A helical minibinder against a Bacillales HIRAN domain protein

A methionine on one of the target's strands gave this site its character: a flexible, oily side chain on a surface otherwise rich in acidic residues. The target was a HIRAN domain-containing protein from Bacillales, possibly just one domain of it.

Target sequence: MGSSGYGAFGNYKQEGNEDLCFNEIKDVALEDVSRQEYLQNKGRLPVLMEEVCVMDSLHNKRIAVKSVHENLLIGYLPTTYSYLLSCMKKGIRYFGQVNYSTESPIPIVKVTLNAED

The binder was a 69-residue minibinder with two helices, starting from this sequence: SRIERRLKRRLKNFIKTIKRYKRLIKQSKDPKQKRQLKENLRKFIKYNTRIIRRIRRMLKREIRRNKHQ

Folding the sequences together gives this model.
């Protein structure tokens, strides 16, 4: 279409570079941390900047995050991140670090994750 | 190019990680944790400096290669 009306919304750049799959997942509190392998086996939470990644397959039907070095499940991503399943089917993987970790008054672990293709 | 964009993304993520380390060091109230973070940041930079130099060279070559297409 030579003279499309699409100019009314401005010029859109290449959409692939701003794909939702490549948005940073910042400061995300993991769920169910108190019941998972990491805390149960280590008796402590992950340390700040400990390397983490999203697991390759679902655990308990949820998207799980593990410590890279300890190879222990830390907790689950909130269900608002279920869109990552389609991204991971494309071969995209997610790595990052722990950027918040406190044991009291309740265990809280937050991570920041970025896509790697 | 797709390769160029991937390499740029890796550089951006490296810089973001360093910034996050620095913020956490500044915010830390525990001297032991602060010392550990500083040491780990130094190791992170040392290890990744070679990788980042390689990525920069690869990016330069990729940009030059794309000019000759």
């Amino acid at each position: 279409m030579g003279s499309s009306g699409y100019g009314a919304f401005g010029n859109y750049k290449q959409e692939g570079n701003e794909d939702l799959c490549f948005n940073e997942i910042k400061d995300v509190a993991l769920e169910d941390v108190s019941r998972q392998e990491y805390l149960q086996n280590k008796g402590r939470l992950p340390v700040l900047m400990e390397e983490v990644c999203v697991m390759d397959s679902l655990h308990n039907k949820r998207i799980a995050v593990k410590s890279v070095h300890e190879n222990l499940l830390i907790g689950y991503l909130p269900t608002t991140y279920s869109y990552l399943l389609s991204c991971m089917k494309k071969g995209i993987r997610y790595f990052g670090q722990v950027n918040y970790s406190t044991e009291s008054p309740i265990p809280i672990v937050k991570v920041t994750l970025n896509a790697e293709d | 190019s797709r390769i160029e964009r991937r390499l740029k993304r890796r550089l951006k993520n490296f810089i973001k990680t360093i910034k996050r380390y620095k913020r956490l060091i500044k915010q830390s109230k525990d001297p032991k944790q602060k010392r550990q973070l500083k040491e780990n940041l130094r190791k992170f930079i040392k290890y990744n400096t070679r990788i980042i130099r390689r990525i920069r060279r690869m990016l330069k070559r990729e940009i030059r290669r794309n000019k000759h297409q």

Nothing was tested at the bench, so every structure and every change in binding here is a computed prediction.

At the start, the binder's first helix ran from R6 and R9, beside target D117 and F22, to Y21 and L24, which lay against target M49. From the second helix, Q33 and L37 touched target L48. Each design was made from the best one so far, called the reference, and compared with it.

The first design changed Q to E at position 33, and predicted affinity stayed about the same. Either side chain rested on target L48, so the new charge seemed to offer little there. Binder L24 lost touch with target N99, and the starting design remained the reference.

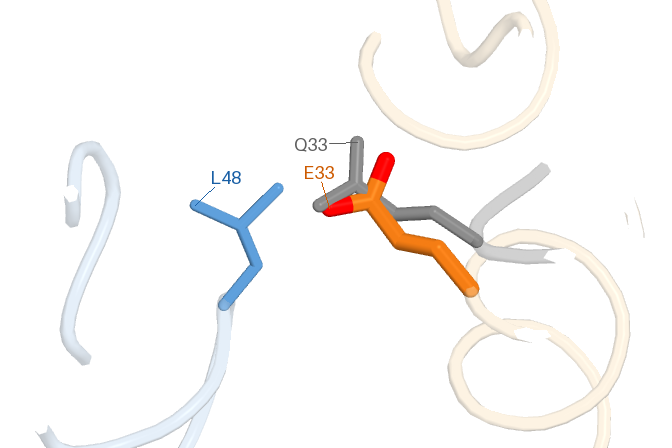
Q to E at position 33 beside target L48, with the old side chain in gray, the new one in orange and target residues in blue. Dashes in these pictures mark polar contacts in a single prediction; the discussion ignores those that don't recur across predictions.

With Y to Q at position 21, predicted binding was far weaker. The tyrosine had lain against target M49, and the variant could not be placed on the target with confidence. Aromatic rings pair well with methionine, and a smaller, polar amide was probably a poor substitute. The tyrosine stayed.

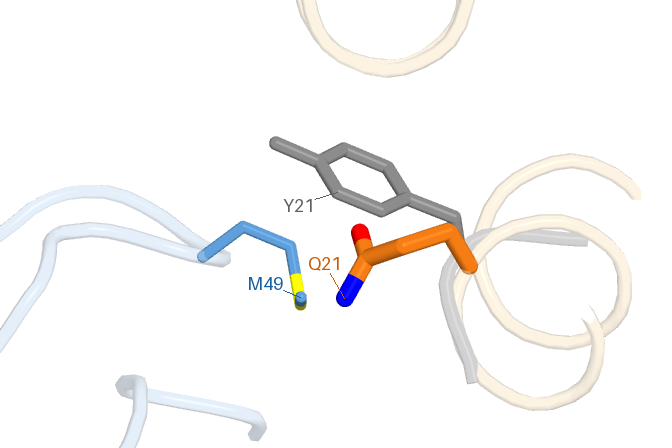
Y to Q at position 21, overlaid on the reference pose, with target M49.

Changing L to E at position 24 was also computed to be strongly unfavorable. This leucine had touched target M49 and N99, whereas the glutamate variant gave no reliable pose. A likely reason was the cost of putting a charge against methionine on an already acidic surface. The mutation was dropped.

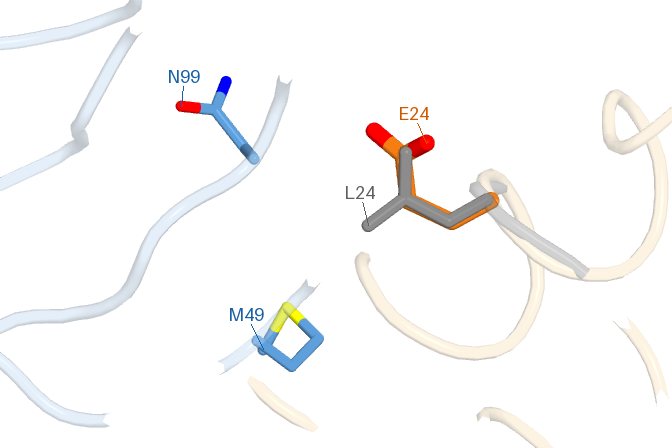
L to E at position 24, overlaid on the reference pose, with target M49 and N99.

The design with N to L at position 40 was predicted to bind far better and became the reference. On the second helix, the asparagine had made no lasting contact, while leucine settled against target M49 and E50. The binder shifted: its R10 formed a salt bridge with target E116, its Y21 hydrogen bonded to the backbone of target M49, and its R6 reached target F22. In exchange, binder R9 lost its salt bridge to target D117, and binder R20 and L24 left target T112 and N99, respectively. Leucine plausibly extended the nonpolar cover around the methionine, letting both helices seat better.

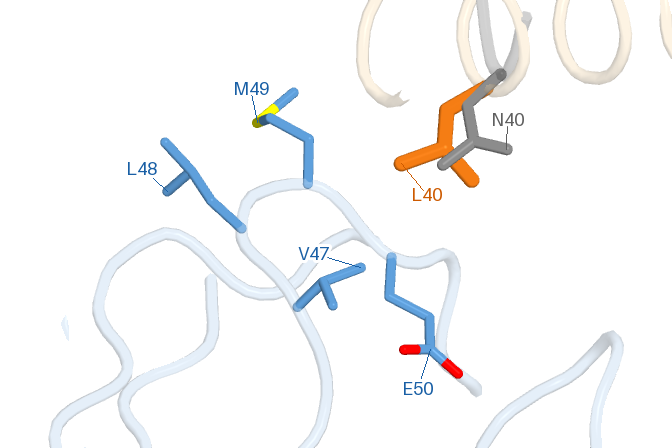
N to L at position 40, with the old binder overlaid on the new pose, beside target V47, L48, M49 and E50.

Swapping K to R at position 16 left predicted binding essentially unchanged. Both side chains formed a salt bridge with target E24, which apparently accepted either positive group. The reference kept its lysine.

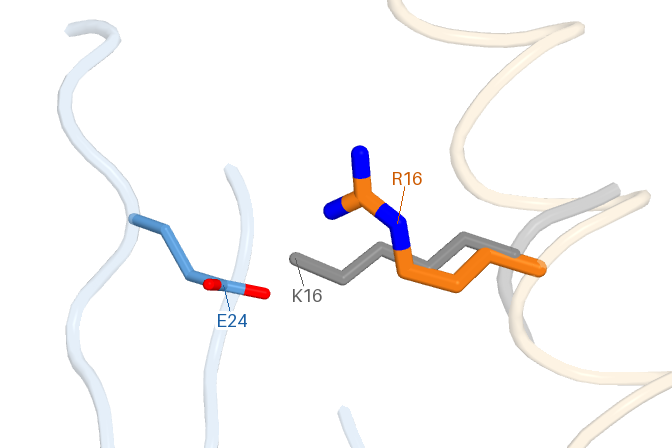
K to R at position 16, with target E24.

For L to W at position 24, predicted affinity was level with the reference. Tryptophan covered target L48 and M49, just as leucine did in this pose. Elsewhere, binder R6 traded packing against target F22 for packing against D117, binder R9 regained its salt bridge to that aspartate, and binder Y21 touched target Q97. The position seemed to have room for a larger hydrophobic group without rewarding it, and leucine was retained.

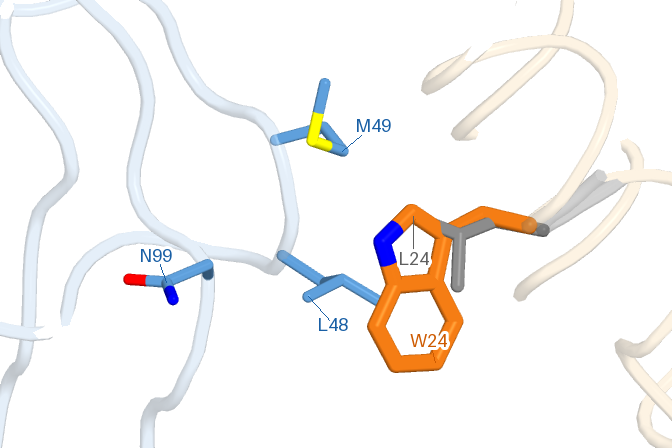
L to W at position 24, with target L48, M49 and N99.

The mutation R to N at position 6 was computed to be neutral and was not kept. Arginine had leaned on target F22 and paired with target D117, while the shorter asparagine only grazed them. Those contacts apparently contributed little on balance.

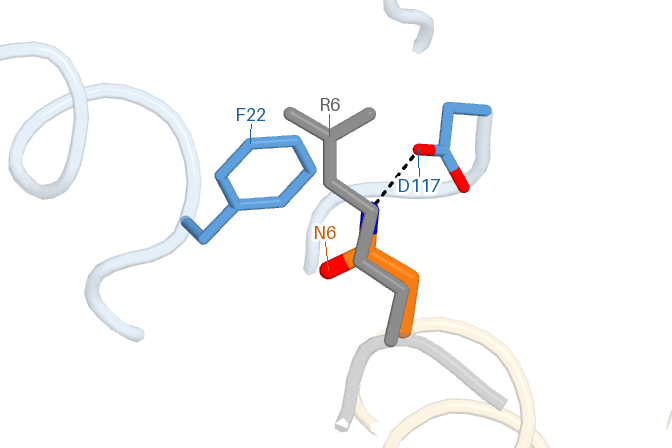
R to N at position 6, with target F22 and D117.

With K to L at position 43, the design was predicted to bind about equally well. Both residues lay against target H69, suggesting that leucine could stand in for the hydrocarbon stem of lysine in this setting. The reference was unchanged.

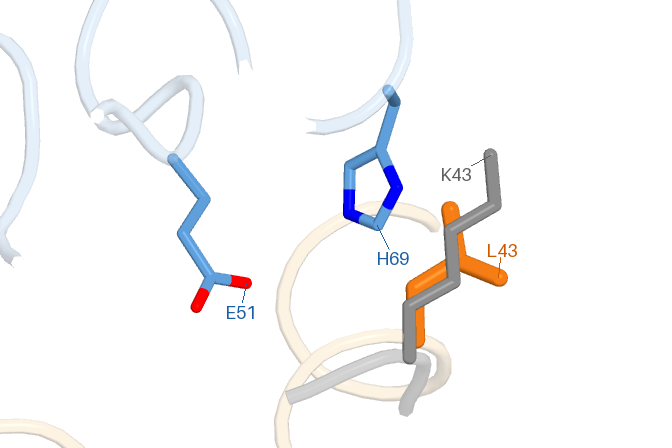
K to L at position 43, with target E51 and H69.

Going from L to V at position 37 made predicted affinity much lower. Leucine in the reference reached target M49, but valine scarcely brushed L48 or M49. Binder L24 also came off target M49, and binder L40 off target E50. New polar contacts from binder R6 and R9 to target D117 did not make up for this. The shorter side chain seems to have loosened the whole nonpolar cluster, and leucine stayed.

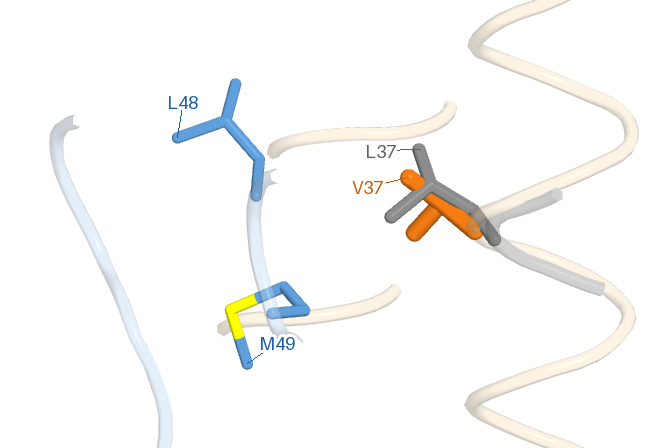
L to V at position 37, with target L48 and M49.

Next came R to V at position 6, with no appreciable effect on predicted binding. Valine gave up the contact with target F22 and hardly reached target D117, while binder R9 picked up a salt bridge to that aspartate. The neighboring arginine may have covered the loss. The mutation was set aside.

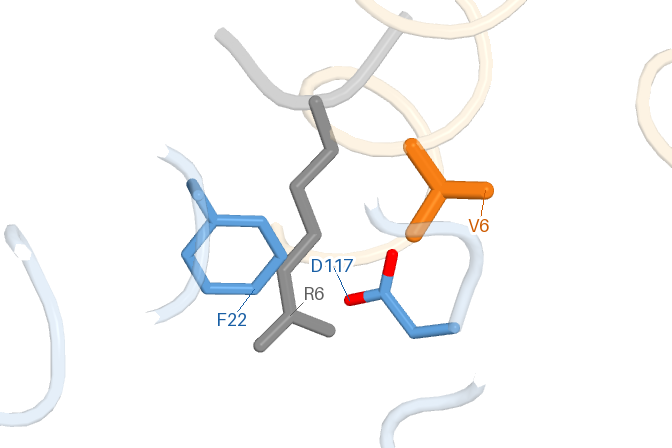
R to V at position 6, with target F22 and D117.

The design carrying L to I at position 40 was predicted to bind far worse. Leucine had fitted against target M49 and E50, but with isoleucine no trustworthy pose emerged. The two are the same size and both hydrophobic, so shape was the likely issue: isoleucine branches next to the backbone and may not present its bulk in the same place. L40 was retained.

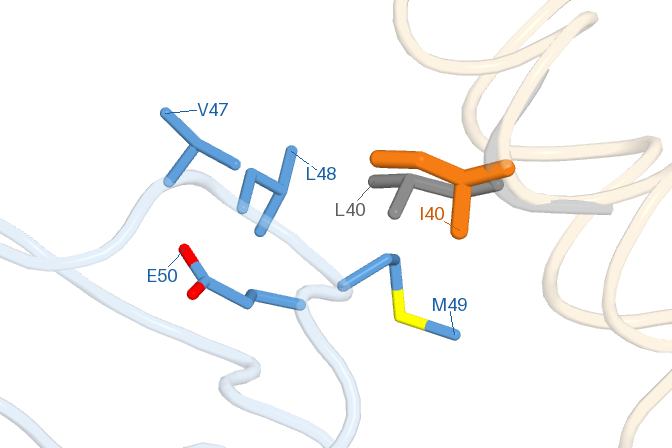
L to I at position 40, overlaid on the reference pose, with target V47, L48, M49 and E50.

Changing H to P at position 68 left predicted affinity where it was. Neither residue held a contact with the target, and proline probably had little helix to disrupt so near the end of the chain. It was not carried forward.

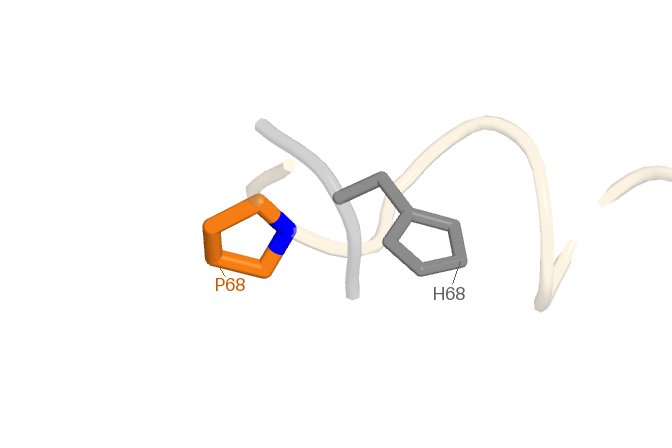
H to P at position 68, with no target residue near enough to show.

With N to Y at position 13, predicted binding was stronger, and this design became the reference. On the first helix, asparagine had touched target N114. Tyrosine instead lay over target F95 and G96 and hydrogen bonded to Q97. A glycine leaves a strand's backbone open, which may have suited a flat ring. The binder's arginines rearranged too: R2 met target D117, R10 met target F95, and R6 moved onto target E116, giving up F22 and its salt bridge with D117.

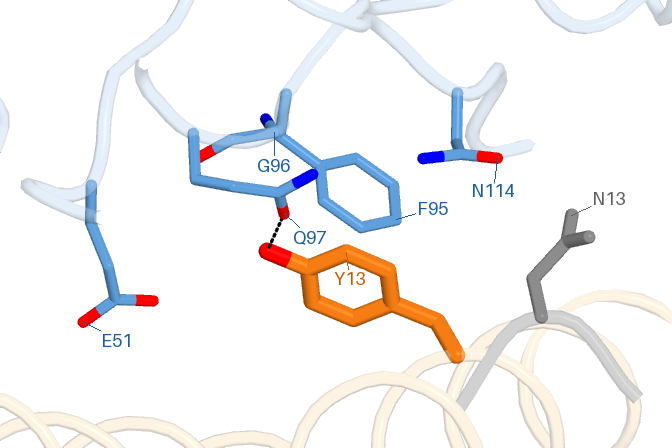
N to Y at position 13, with target E51, F95, G96, Q97 and N114.

The mutation Y to G at position 13 was computed to be highly unfavorable. The contacts with target F95, G96 and Q97 vanished, the pose moved, and binder R2, R6 and R10 lost their recently gained packing, with R6 returning to target F22. This suggested that the ring helped position that end of the helix, although glycine could also have destabilized the helix itself. Y13 stayed.

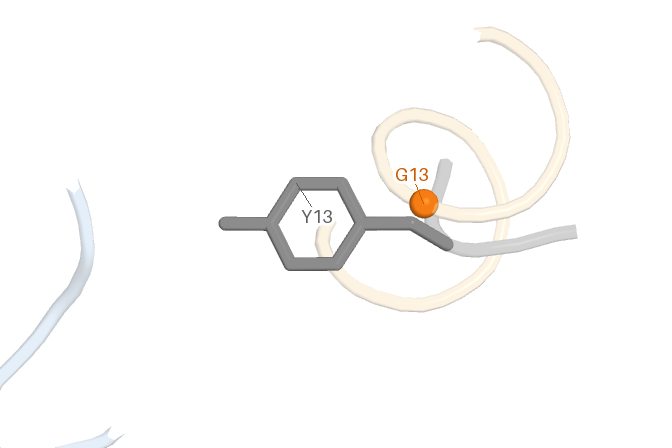
Y to G at position 13, with the old binder overlaid on the new pose and no target residue near enough to show.

Predicted affinity held steady for R to K at position 6. Lysine reproduced both the packing against target E116 and the hydrogen bond to the backbone of target D117, as another long, basic side chain might. The reference kept arginine.

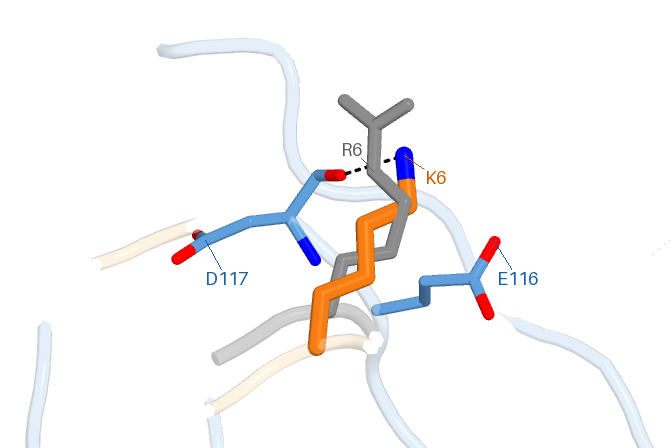
R to K at position 6, with target E116 and D117.

The mutation K to L at position 43 came up again, now alongside Y13, and this time predicted binding was weaker. Both side chains still touched target H69, and binder Y47 even gained a contact with target E51, so the contacts did not explain the decline. A mutation that was neutral in one reference was costly in the next, and lysine remained.

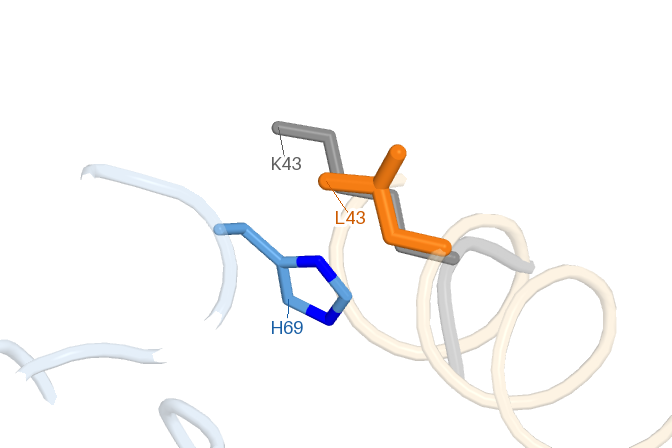
K to L at position 43, with target H69.

The design with I to Y at position 55 was predicted to bind no better or worse. Isoleucine had no consistent partner, whereas tyrosine reached from the second helix to touch target E116 and hydrogen bond with it. That bond may only have replaced one to water. The mutation was not adopted.

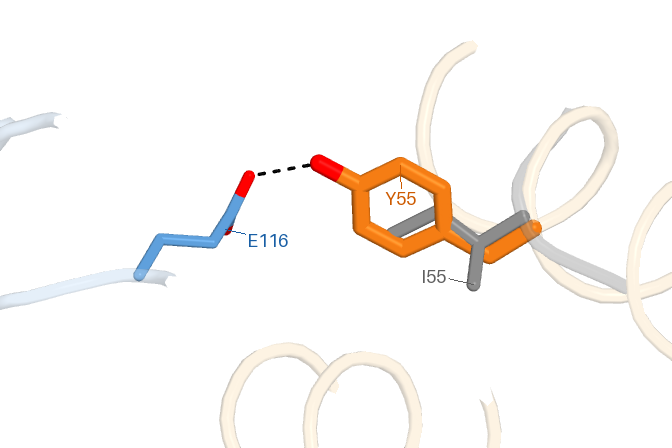
I to Y at position 55, with target E116.

Changing R to V at position 9 made little difference to predicted affinity. The contact moved from target F22 to F95, while binder L37 came off target M49 and binder L40 off both M49 and E50. Why those losses carried no penalty was unclear from the contacts. Arginine stayed.

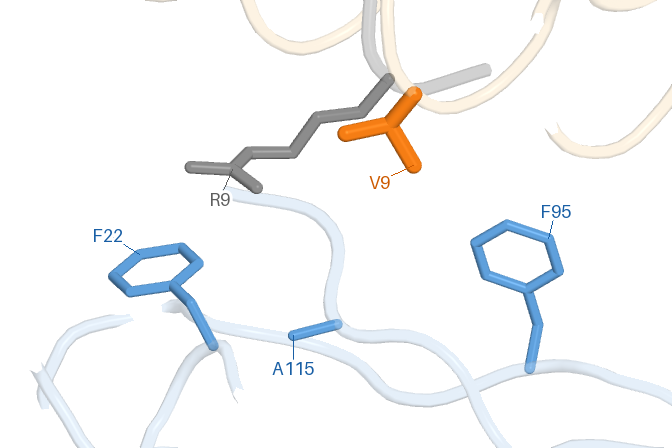
R to V at position 9, with target F22, F95 and A115.

The mutation K to T at position 29 was computed to be about neutral and was not kept. This position lay in the loop between the binder's helices, where neither residue engaged the target. Binder L40 again lost contact with target M49, a reason not to read too much into any single modelled contact.

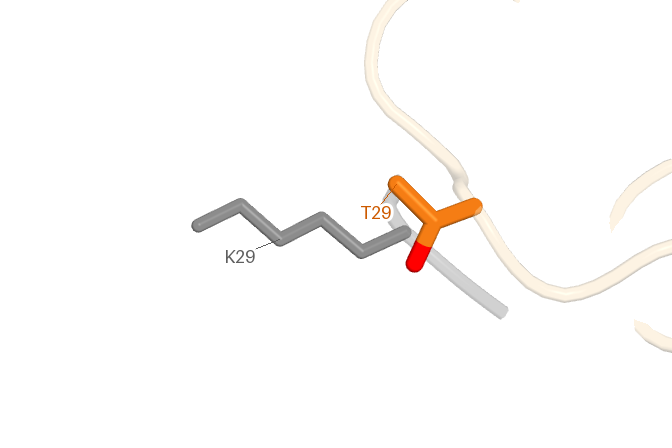
K to T at position 29, with no target residue near enough to show.

The best design overall carried two mutations, N to L at position 40 and N to Y at position 13. It was predicted to bind far better than the start, and its interface was modelled with confidence.

Final sequence: SRIERRLKRRLKYFIKTIKRYKRLIKQSKDPKQKRQLKELLRKFIKYNTRIIRRIRRMLKREIRRNKHQ

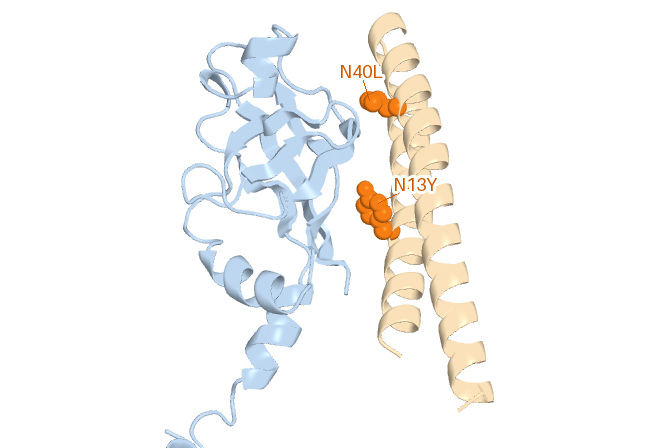
The final complex, with the target in pale blue, the binder in pale orange and the side chains that differ from the start as orange spheres.

Taken together, the predictions favored surrounding target M49 with hydrophobic side chains from both binder helices: tyrosine at 21, which also bonded to the methionine's backbone, leucine or tryptophan at 24, and leucines at 37 and 40. They favored a second anchor in tyrosine at binder position 13, lying over target F95 and G96 and bonding to Q97. Around these anchors, basic binder residues met target E24, E116 and D117, though binder positions 6 and 9 each tolerated losing the charge, and 16 took lysine or arginine. Lysine was the safer choice at binder position 43, beside target H69. What the predictions argued against in the binder was glutamine at 21, glutamate at 24, side chains branching next to the backbone at 37 or 40, and loss of the ring at 13.